# Side-chain replacements in a minibinder against ribosome-binding factor A

The target is bacterial ribosome-binding factor A.

Target sequence: MSRSARVGDLLIEELSDLLLREIKDPRIGFVTITEAEVSDDLRHARVYVVTHETGEERQRTLEGLQSARSYLRAALGRRLRLRYIPELTFCIDETLERGLRIHEILKSLETGEKLDGQGS

Starting binder sequence: DPEIDEAIREAAEEFFRFVSEHDPSEEETKEAYDRLIKRLYRVAGGDHEARRKINRVFALLIILLRQ

A model of the two together, with the target as the first chain:
């Protein structure tokens, strides 16, 4: 596993906890982090999120996250033993929302496997 | 990994049932999500692909339950 992927996993874990437990900004509703893409030099991270809210509340959450970037980065510095905490950019995970494979995901969780390969 | 996939399935069903049956507040939903995600991360360990699957499954559940 690359260093950027490892840092990404650490960011997801710690940012998720910060967003759930420490952030008191009323604009920031319930968000979950799906991915953190960290640059090769470990200086920048693009953090993909899904919000529980829709419409105007989603936009307020994004604005809240954007204005909290410096605070979140400082909080990460207190939690992580990294030489440099990447600068954060928050984005909506449009791939997950657009390309939902709902039936495929639920099917893999419920049955695990289907015997379609027998032919006929 | 079938052990990880089974753990994901169990946690996803637990989360879905919790939200559907109890109509929890936003705070209660956040706490349930956090507990289940952390449990799954312990099972996955450092397996990056398993962690991505966990994240995507629960993000999808949140979208479906957003209605």
């Amino acid at each position: 596993m690359s260093r950027s992927a490892r840092v990404g996993d650490l960011l997801i874990e710690e940012l998720s906890d910060l967003l759930l437990r420490e952030i008191k900004d009323p604009r920031i509703g319930f968000v979950t982090i799906t991915e953190a893409e960290v640059s090769d030099d470990l200086r920048h991270a693009r953090v993909y999120v899904v919000t529980h809210e829709t419409g105007e509340e989603r936009q307020r959450t994004l604005e809240g996250l954007q204005s909290a970037r410096s605070y979140l980065r400082a909080a990460l510095g207190r939690r992580l033993r990294l030489r440099y905490i990447p600068e954060l950019t928050f984005c909506i995970d449009e791939t997950l929302e657009r390309g939902l494979r709902i039936h495929e995901i639920l099917k893999s969780l419920e049955t695990g496997e289907k015997l379609d390969g027998q032919g006929s | 990994d079938p052990e990880i996939d089974e753990a994901i399935r169990e946690a996803a069903e637990e989360f879905f049932r919790f939200v559907s049956e109890h109509d929890p507040s936003e705070e209660e939903t956040k706490e349930a999500y956090d507990r289940l995600i952390k449990r799954l991360y312990r099972v996955a360990g450092g397996d990056h692909e398993a962690r991505r699957k966990i994240n995507r499954v629960f993000a999808l559940l949140i979208i479906l339950l957003r209605q």

All structures and outcomes below are computed predictions, and none has been confirmed by experiment.

## Binder helices 2 and 3 along the target's strands

The first candidate gives the binder isoleucine in place of Glu26, leucine in place of Arg52 and alanine in place of Ile62. Following these replacements, it is predicted to bind about as tightly as the starting design, which remains the current lead. Position 26 sheds a negative charge near target Glu53, while position 62 trades packing against target Phe30, Thr32 and His52 for a backbone hydrogen bond to that histidine. These effects may offset each other. Throughout, residues belong to the binder unless marked as the target's.

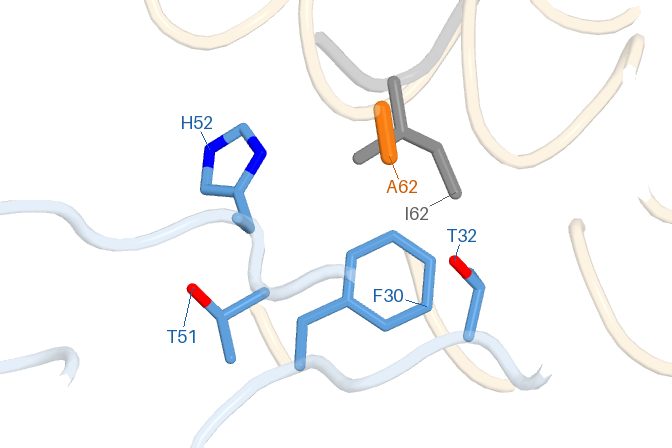
Alanine in place of Ile62 near target Phe30, Thr32 and His52, with the old side chain gray, the new one orange and target residues blue. Only one of the repeated predictions is pictured each time, with dashes for its possible hydrogen bonds; the description keeps to bonds found in a majority of the models.

The variant with leucine in place of Gly46, valine in place of Ala59 and leucine in place of Ile62 is predicted to bind worse. No reliable arrangement of the complex emerges. Ala59 rests against target Val50 in the lead, so crowding there is one possible cause.

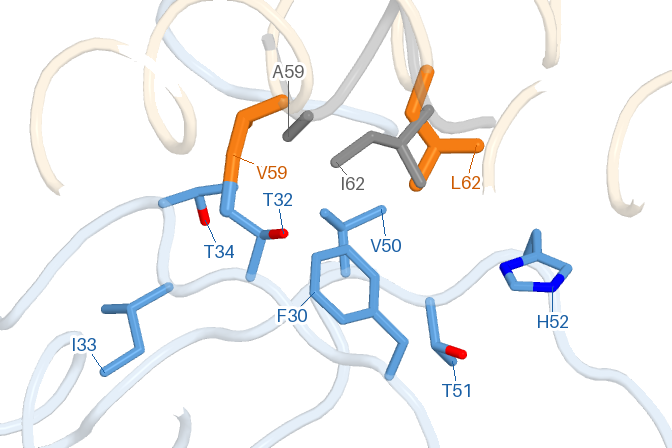
Leucine in place of Ile62 and valine in place of Ala59, near target Phe30, Thr32 and Val50.

With threonine in place of Glu26, asparagine in place of Asp34 and glutamate in place of Ile62, predicted binding trails that of the current lead. The binder's placement is uncertain. Losing the salt bridge from Asp34 to target Arg21 could contribute, as could putting a charge beside target Phe30.

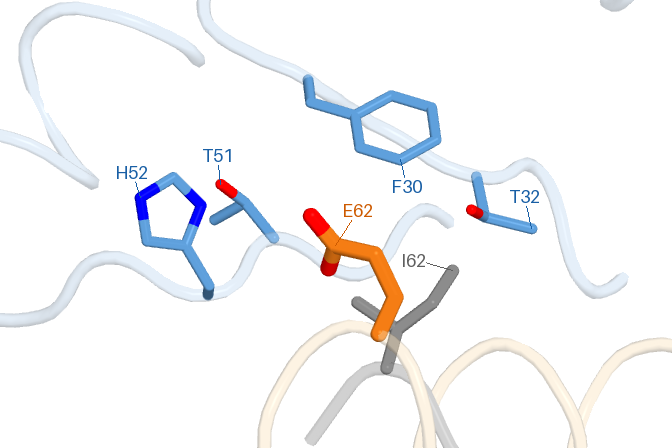
Glutamate in place of Ile62, near target Phe30, Thr32 and His52.

Glutamate in place of Asn55 is a large loss for predicted binding, and the complex cannot be modelled with confidence. Asn55 lies against target Thr34, a site that apparently accepts a small neutral amide more readily than a longer, charged side chain.

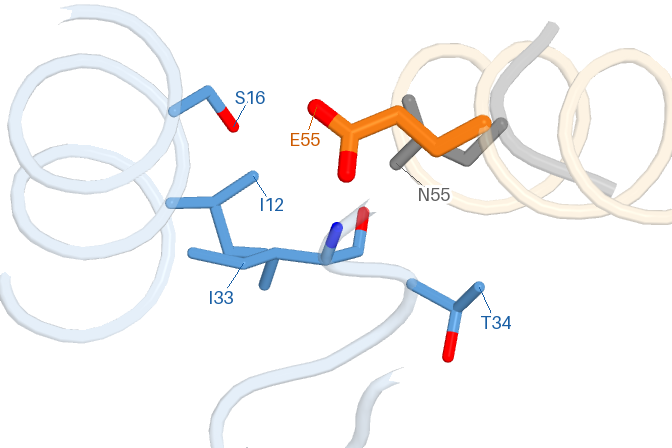
Glutamate in place of Asn55, near target Ile33 and Thr34.

With alanine in place of Ile62 as its only replacement, the binder is expected to bind less tightly. No dependable pose results, but a methyl group probably cannot cover target Phe30, Thr32 and His52 as isoleucine does. The accompanying replacements in the first candidate seem to compensate for this.

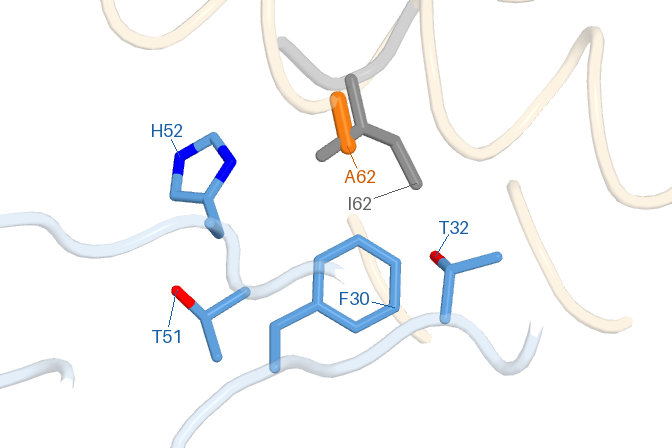
Alanine in place of Ile62, near target Phe30, Thr32 and His52.

The variant with phenylalanine in place of Thr29 binds better in the prediction and becomes the current lead. Threonine meets only target Phe30, whereas the larger aromatic ring also reaches target His52, plausibly burying more surface. The binder also shifts, bringing Val57 against target Leu109, Leu60 against target Leu106, and Arg56 near the like-charged target Arg101.

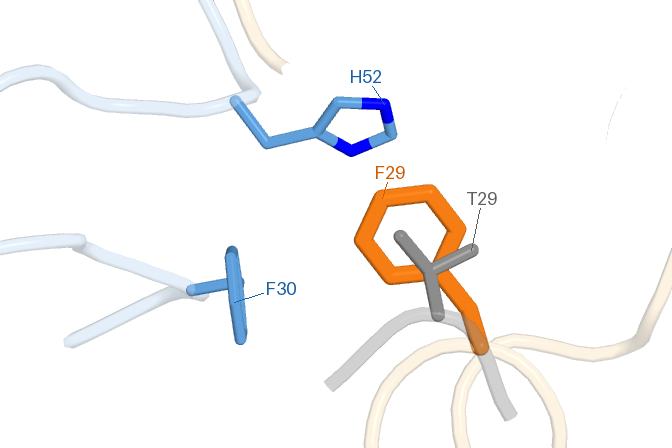
Phenylalanine in place of Thr29, beside target Phe30 and His52.

## Binder helix 3 and its neighbours

With alanine in place of Lys30, glutamate in place of Arg51 and phenylalanine in place of Leu60, computed binding falls behind that of the current lead. The salt bridge from position 51 to target Glu13 becomes a pairing of like charges, and position 30 loses target Leu20. In a shifted pose, position 60 leaves target Ile102, Ile105 and Leu106 for target Leu100. Any of these changes could be responsible.

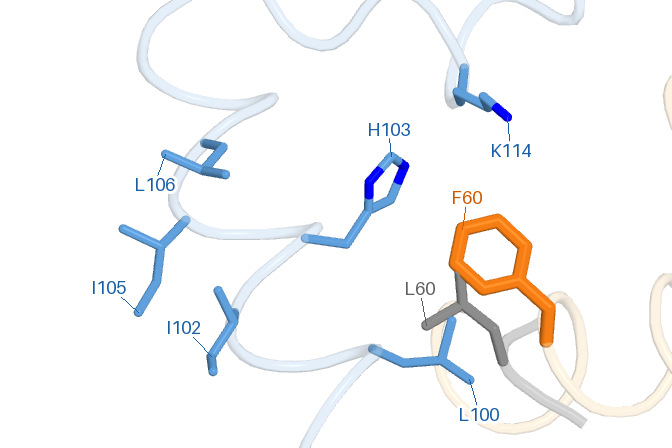
Phenylalanine in place of Leu60, near target Leu100, Ile102, Ile105 and Leu106.

Tyrosine in place of Arg56 is a large gain for predicted binding and is carried forward. Arginine forms a salt bridge with target Glu35 but sits close to target Arg101. Tyrosine hydrogen-bonds to both and nestles among them and target Thr34, Ile105 and Leu115. A neutral ring with a polar tip likely suits this mixture of charged and nonpolar groups, filling space without repulsion.

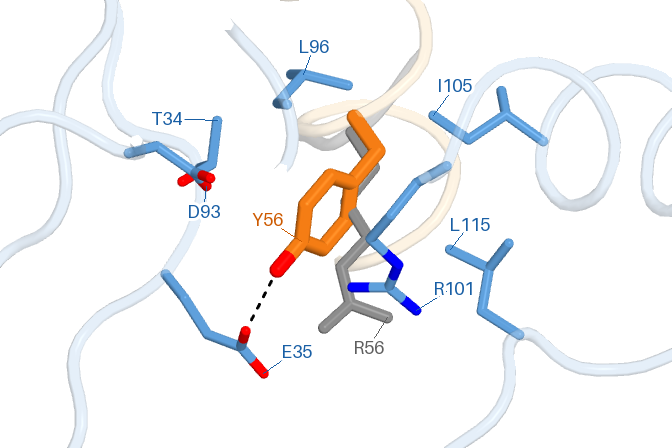
Tyrosine in place of Arg56, among target Thr34, Glu35, Arg101, Ile105 and Leu115.

With serine in place of Ile62, the binder is expected to bind less tightly than the current lead. Isoleucine spans target Phe30, Thr32, Val50 and His52, of which serine retains only the phenylalanine. Phe29 also loses target His52, so reduced packing across this patch is the likely cause.

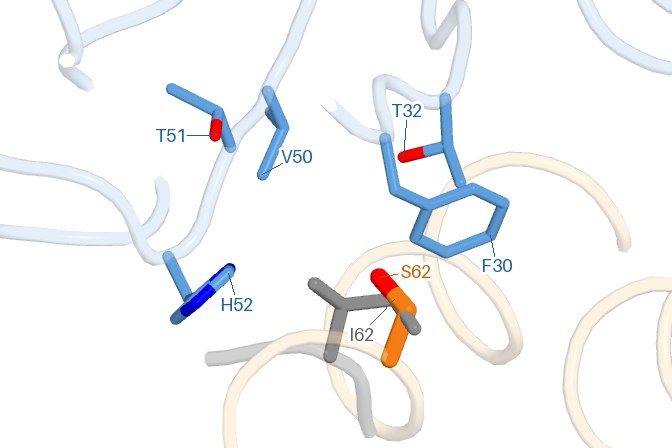
Serine in place of Ile62, near target Phe30, Thr32, Val50 and His52.

The variant with leucine in place of Tyr33, asparagine in place of Arg52 and alanine in place of Lys53 is predicted to bind far worse and cannot be placed reliably. In the lead, Tyr33 hydrogen-bonds to target Thr32, Arg52 pairs with target Glu35, and Lys53 hydrogen-bonds to target Ser108 and the backbone of target Glu113. Removing these polar links together may explain the drop.

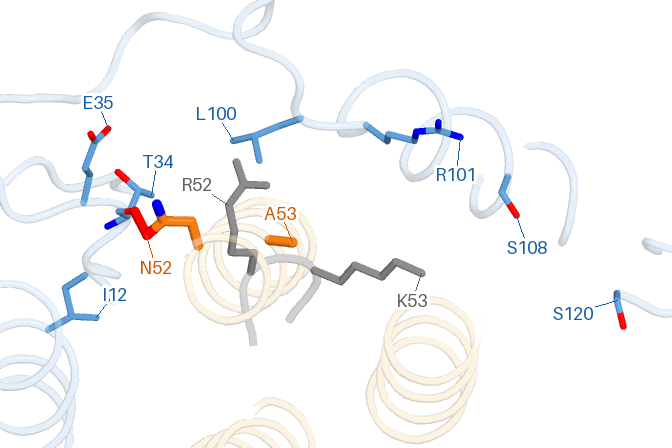
Asparagine in place of Arg52 and alanine in place of Lys53, near target Glu35, Arg101 and Ser108.

## Binder helix 2 and the target's N-terminal helix

With histidine in place of both Tyr33 and Asp34, and serine in place of Ile62, predicted binding surpasses that of the current lead, and all three replacements are kept. Asp34 pairs with target Arg21 but lies near the like-charged target Asp17. His34 instead hydrogen-bonds to that aspartate and rests against target Ser16 and Leu20. His33 keeps target Phe30 and Thr32 without tyrosine's hydrogen bond, while Ser62 makes only glancing contact. Because serine alone is unfavourable, the gain presumably comes from one or both histidines.

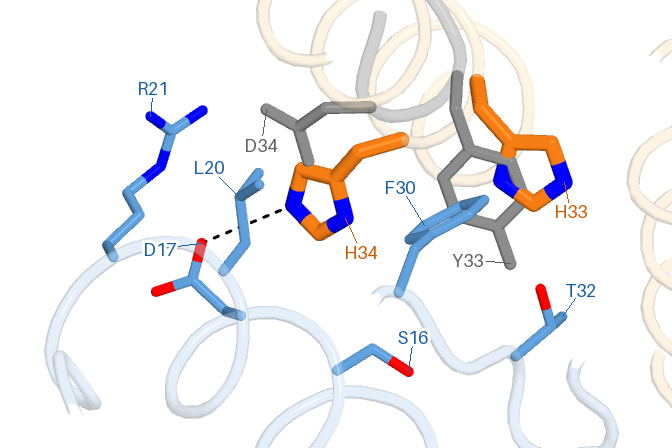
Histidine in place of Asp34 and Tyr33, near target Asp17, Leu20, Phe30 and Thr32.

The combination of glutamine in place of Lys30, alanine in place of Val57 and methionine in place of Phe58 is roughly binding-neutral in the prediction and is not kept. Position 30 loses target Leu20, and Ile8, Arg9 and position 57 lose target Leu109. A new hydrogen bond from Asn55 to the backbone of target Thr34 may help compensate, whereas Met58 only grazes target Thr32.

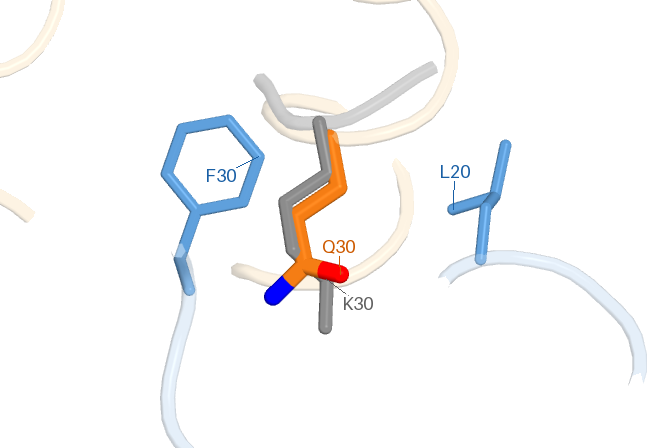
Glutamine in place of Lys30, near target Leu20 and Phe30.

## Around target Glu35 and the C-terminal segment

With glutamine in place of His22, arginine in place of Tyr56 and alanine in place of Val57, the binder is expected to bind less tightly. Position 22 has no stable target contact in either form. The pose shifts, position 57 loses target Leu109, and Arg56 merely brushes target Glu35. Losing tyrosine's packing and its hydrogen bonds to target Glu35 and Asp93 is the most plausible cause, although this candidate does not isolate it.

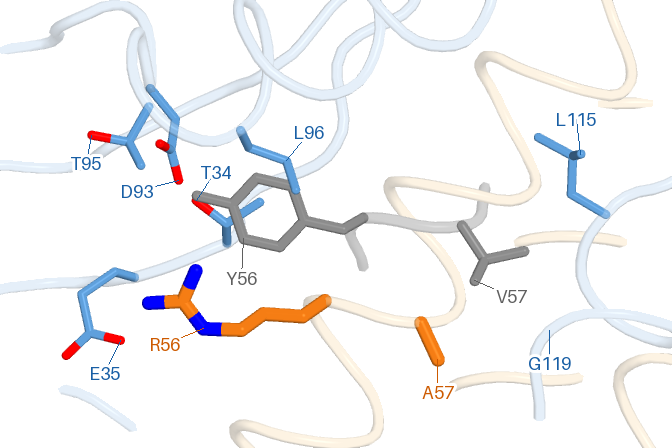
Arginine in place of Tyr56 and alanine in place of Val57, near target Glu35, Asp93 and Leu96.

The variant with isoleucine in place of Phe29, serine in place of Lys53 and valine in place of Tyr56 is computed to bind far worse. Ile29 still meets target Phe30, but the binder moves. Ser53 lacks lysine's links to target Ser108, Leu109 and Glu113, and Val56 scarcely reaches target Leu96. Both side chains appear too short for their sites.

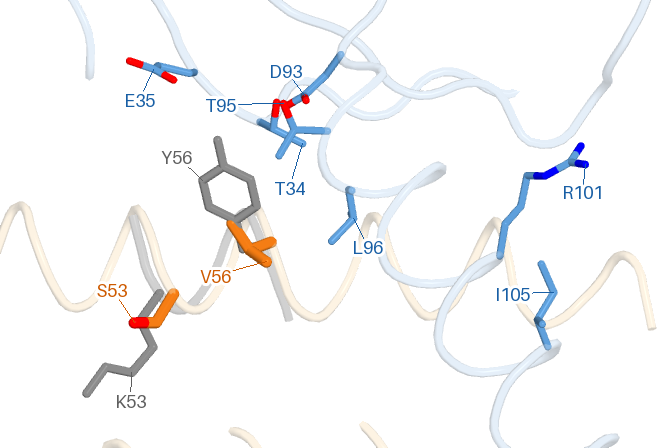
Valine in place of Tyr56 and serine in place of Lys53, near target Glu35, Leu96, Arg101 and Ile105.

With proline in place of Phe29, glutamine in place of Lys38 and isoleucine in place of Arg52, modelled binding trails that of the current lead. Proline loses target Phe30 and may strain helix 2. Isoleucine cannot reproduce arginine's salt bridge to target Glu35 or its hydrogen bonds to the backbone of target Leu115 and Gly117. Gln38 adds only faint contact with target Glu13 and Ser16.

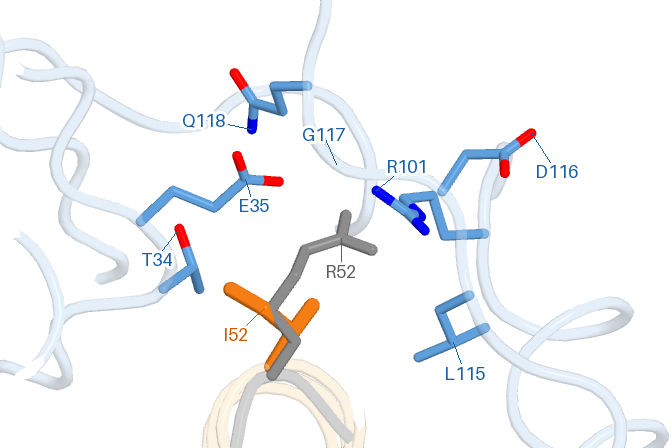
Isoleucine in place of Arg52, near target Glu35, Leu115 and Gly117.

## The rim of the interface

Arginine in place of Glu6 is predicted to be about binding-neutral and is not retained. Neither side chain on helix 1 engages the target consistently, which probably explains why reversing the charge matters so little.

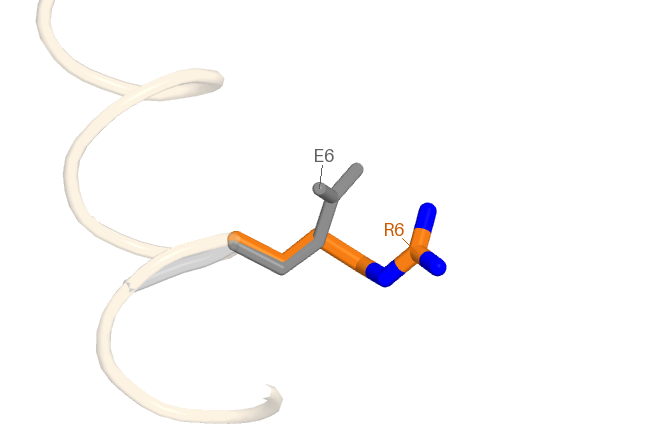
Arginine in place of Glu6, with no target residue close enough to draw.

With tyrosine in place of Arg66, the binder is expected to bind about as tightly as the current lead, which stays unchanged. This loop position keeps target His52 and adds target Phe30, while Ala59 loses target Val50, possibly an even exchange.

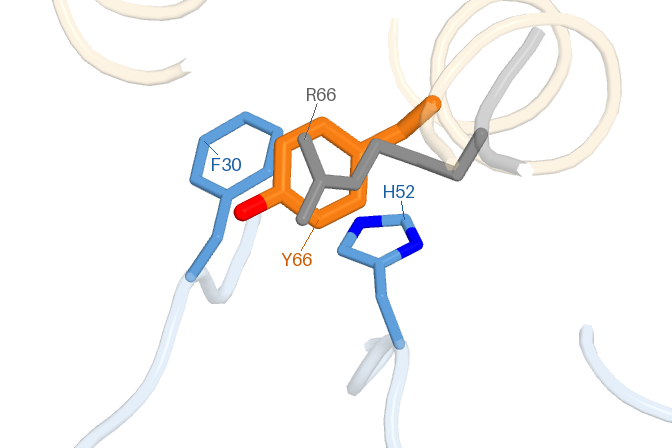
Tyrosine in place of Arg66, beside target Phe30 and His52.

The variant with only alanine in place of Val57 binds about as well in the prediction and is not adopted. Target Leu109 parts from position 57, Ile8 and Arg9. The binder resettles with Leu60 against target Leu100 and Asn55 hydrogen-bonded to the backbone of target Thr34, suggesting that the lost contacts are replaceable.

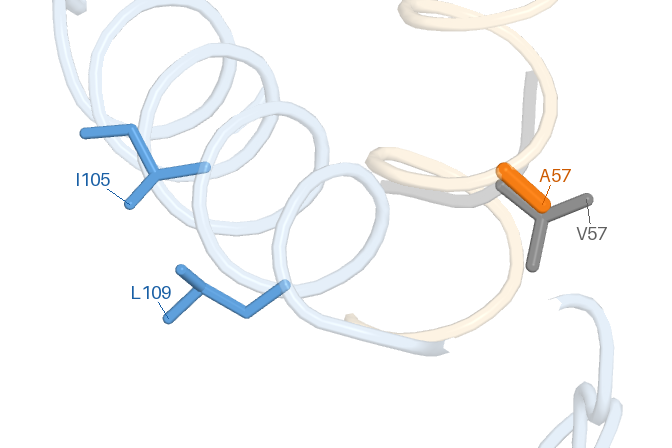
Alanine in place of Val57, near target Ile105 and Leu109.

With histidine in place of Arg51, predicted binding resembles that of the current lead, so arginine stays. Histidine maintains contact with target Asp9 but gives up the salt bridge to target Glu13, which therefore seems dispensable.

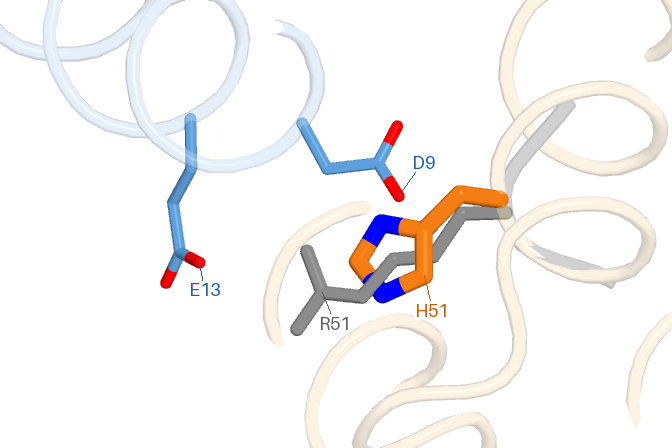
Histidine in place of Arg51, near target Asp9 and Glu13.

## The interface as a whole

The best design carries phenylalanine in place of Thr29, histidine in place of Tyr33 and Asp34, tyrosine in place of Arg56 and serine in place of Ile62. It is predicted to bind far better than the starting design, through a confidently modelled interface.

Final binder sequence: DPEIDEAIREAAEEFFRFVSEHDPSEEEFKEAHHRLIKRLYRVAGGDHEARRKINYVFALLSILLRQ

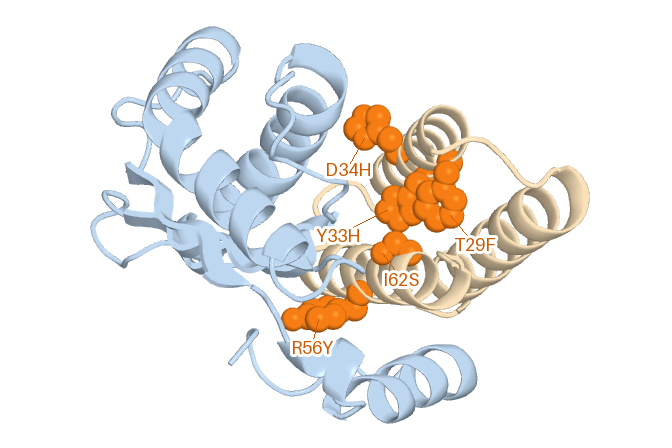
The final complex, with the target pale blue, the binder pale orange and side chains that differ from the start as orange spheres.

The predictions most clearly favor tyrosine at binder position 56, where it combines packing and hydrogen bonding between target Glu35 and the helix bearing target Arg101 and Ile105. They also favor phenylalanine at 29 against target Phe30, and neutral asparagine over glutamate at 55. Histidines at 33 and 34 are favored as a pair, perhaps because target Asp17 gains a hydrogen-bond partner. Long basic side chains at 52 and 53 and leucine at 60 appear worth keeping, although that evidence comes only from combined replacements.

The predictions disfavor arginine at 56 and, less certainly, short side chains at 53 and 56, proline at 29 and an acidic residue facing target Glu13. Shrinking Ile62 is costly alone and is tolerated only alongside other changes. Positions 6, 51, 57 and 66 accept the single replacements tried and appear to offer the most freedom.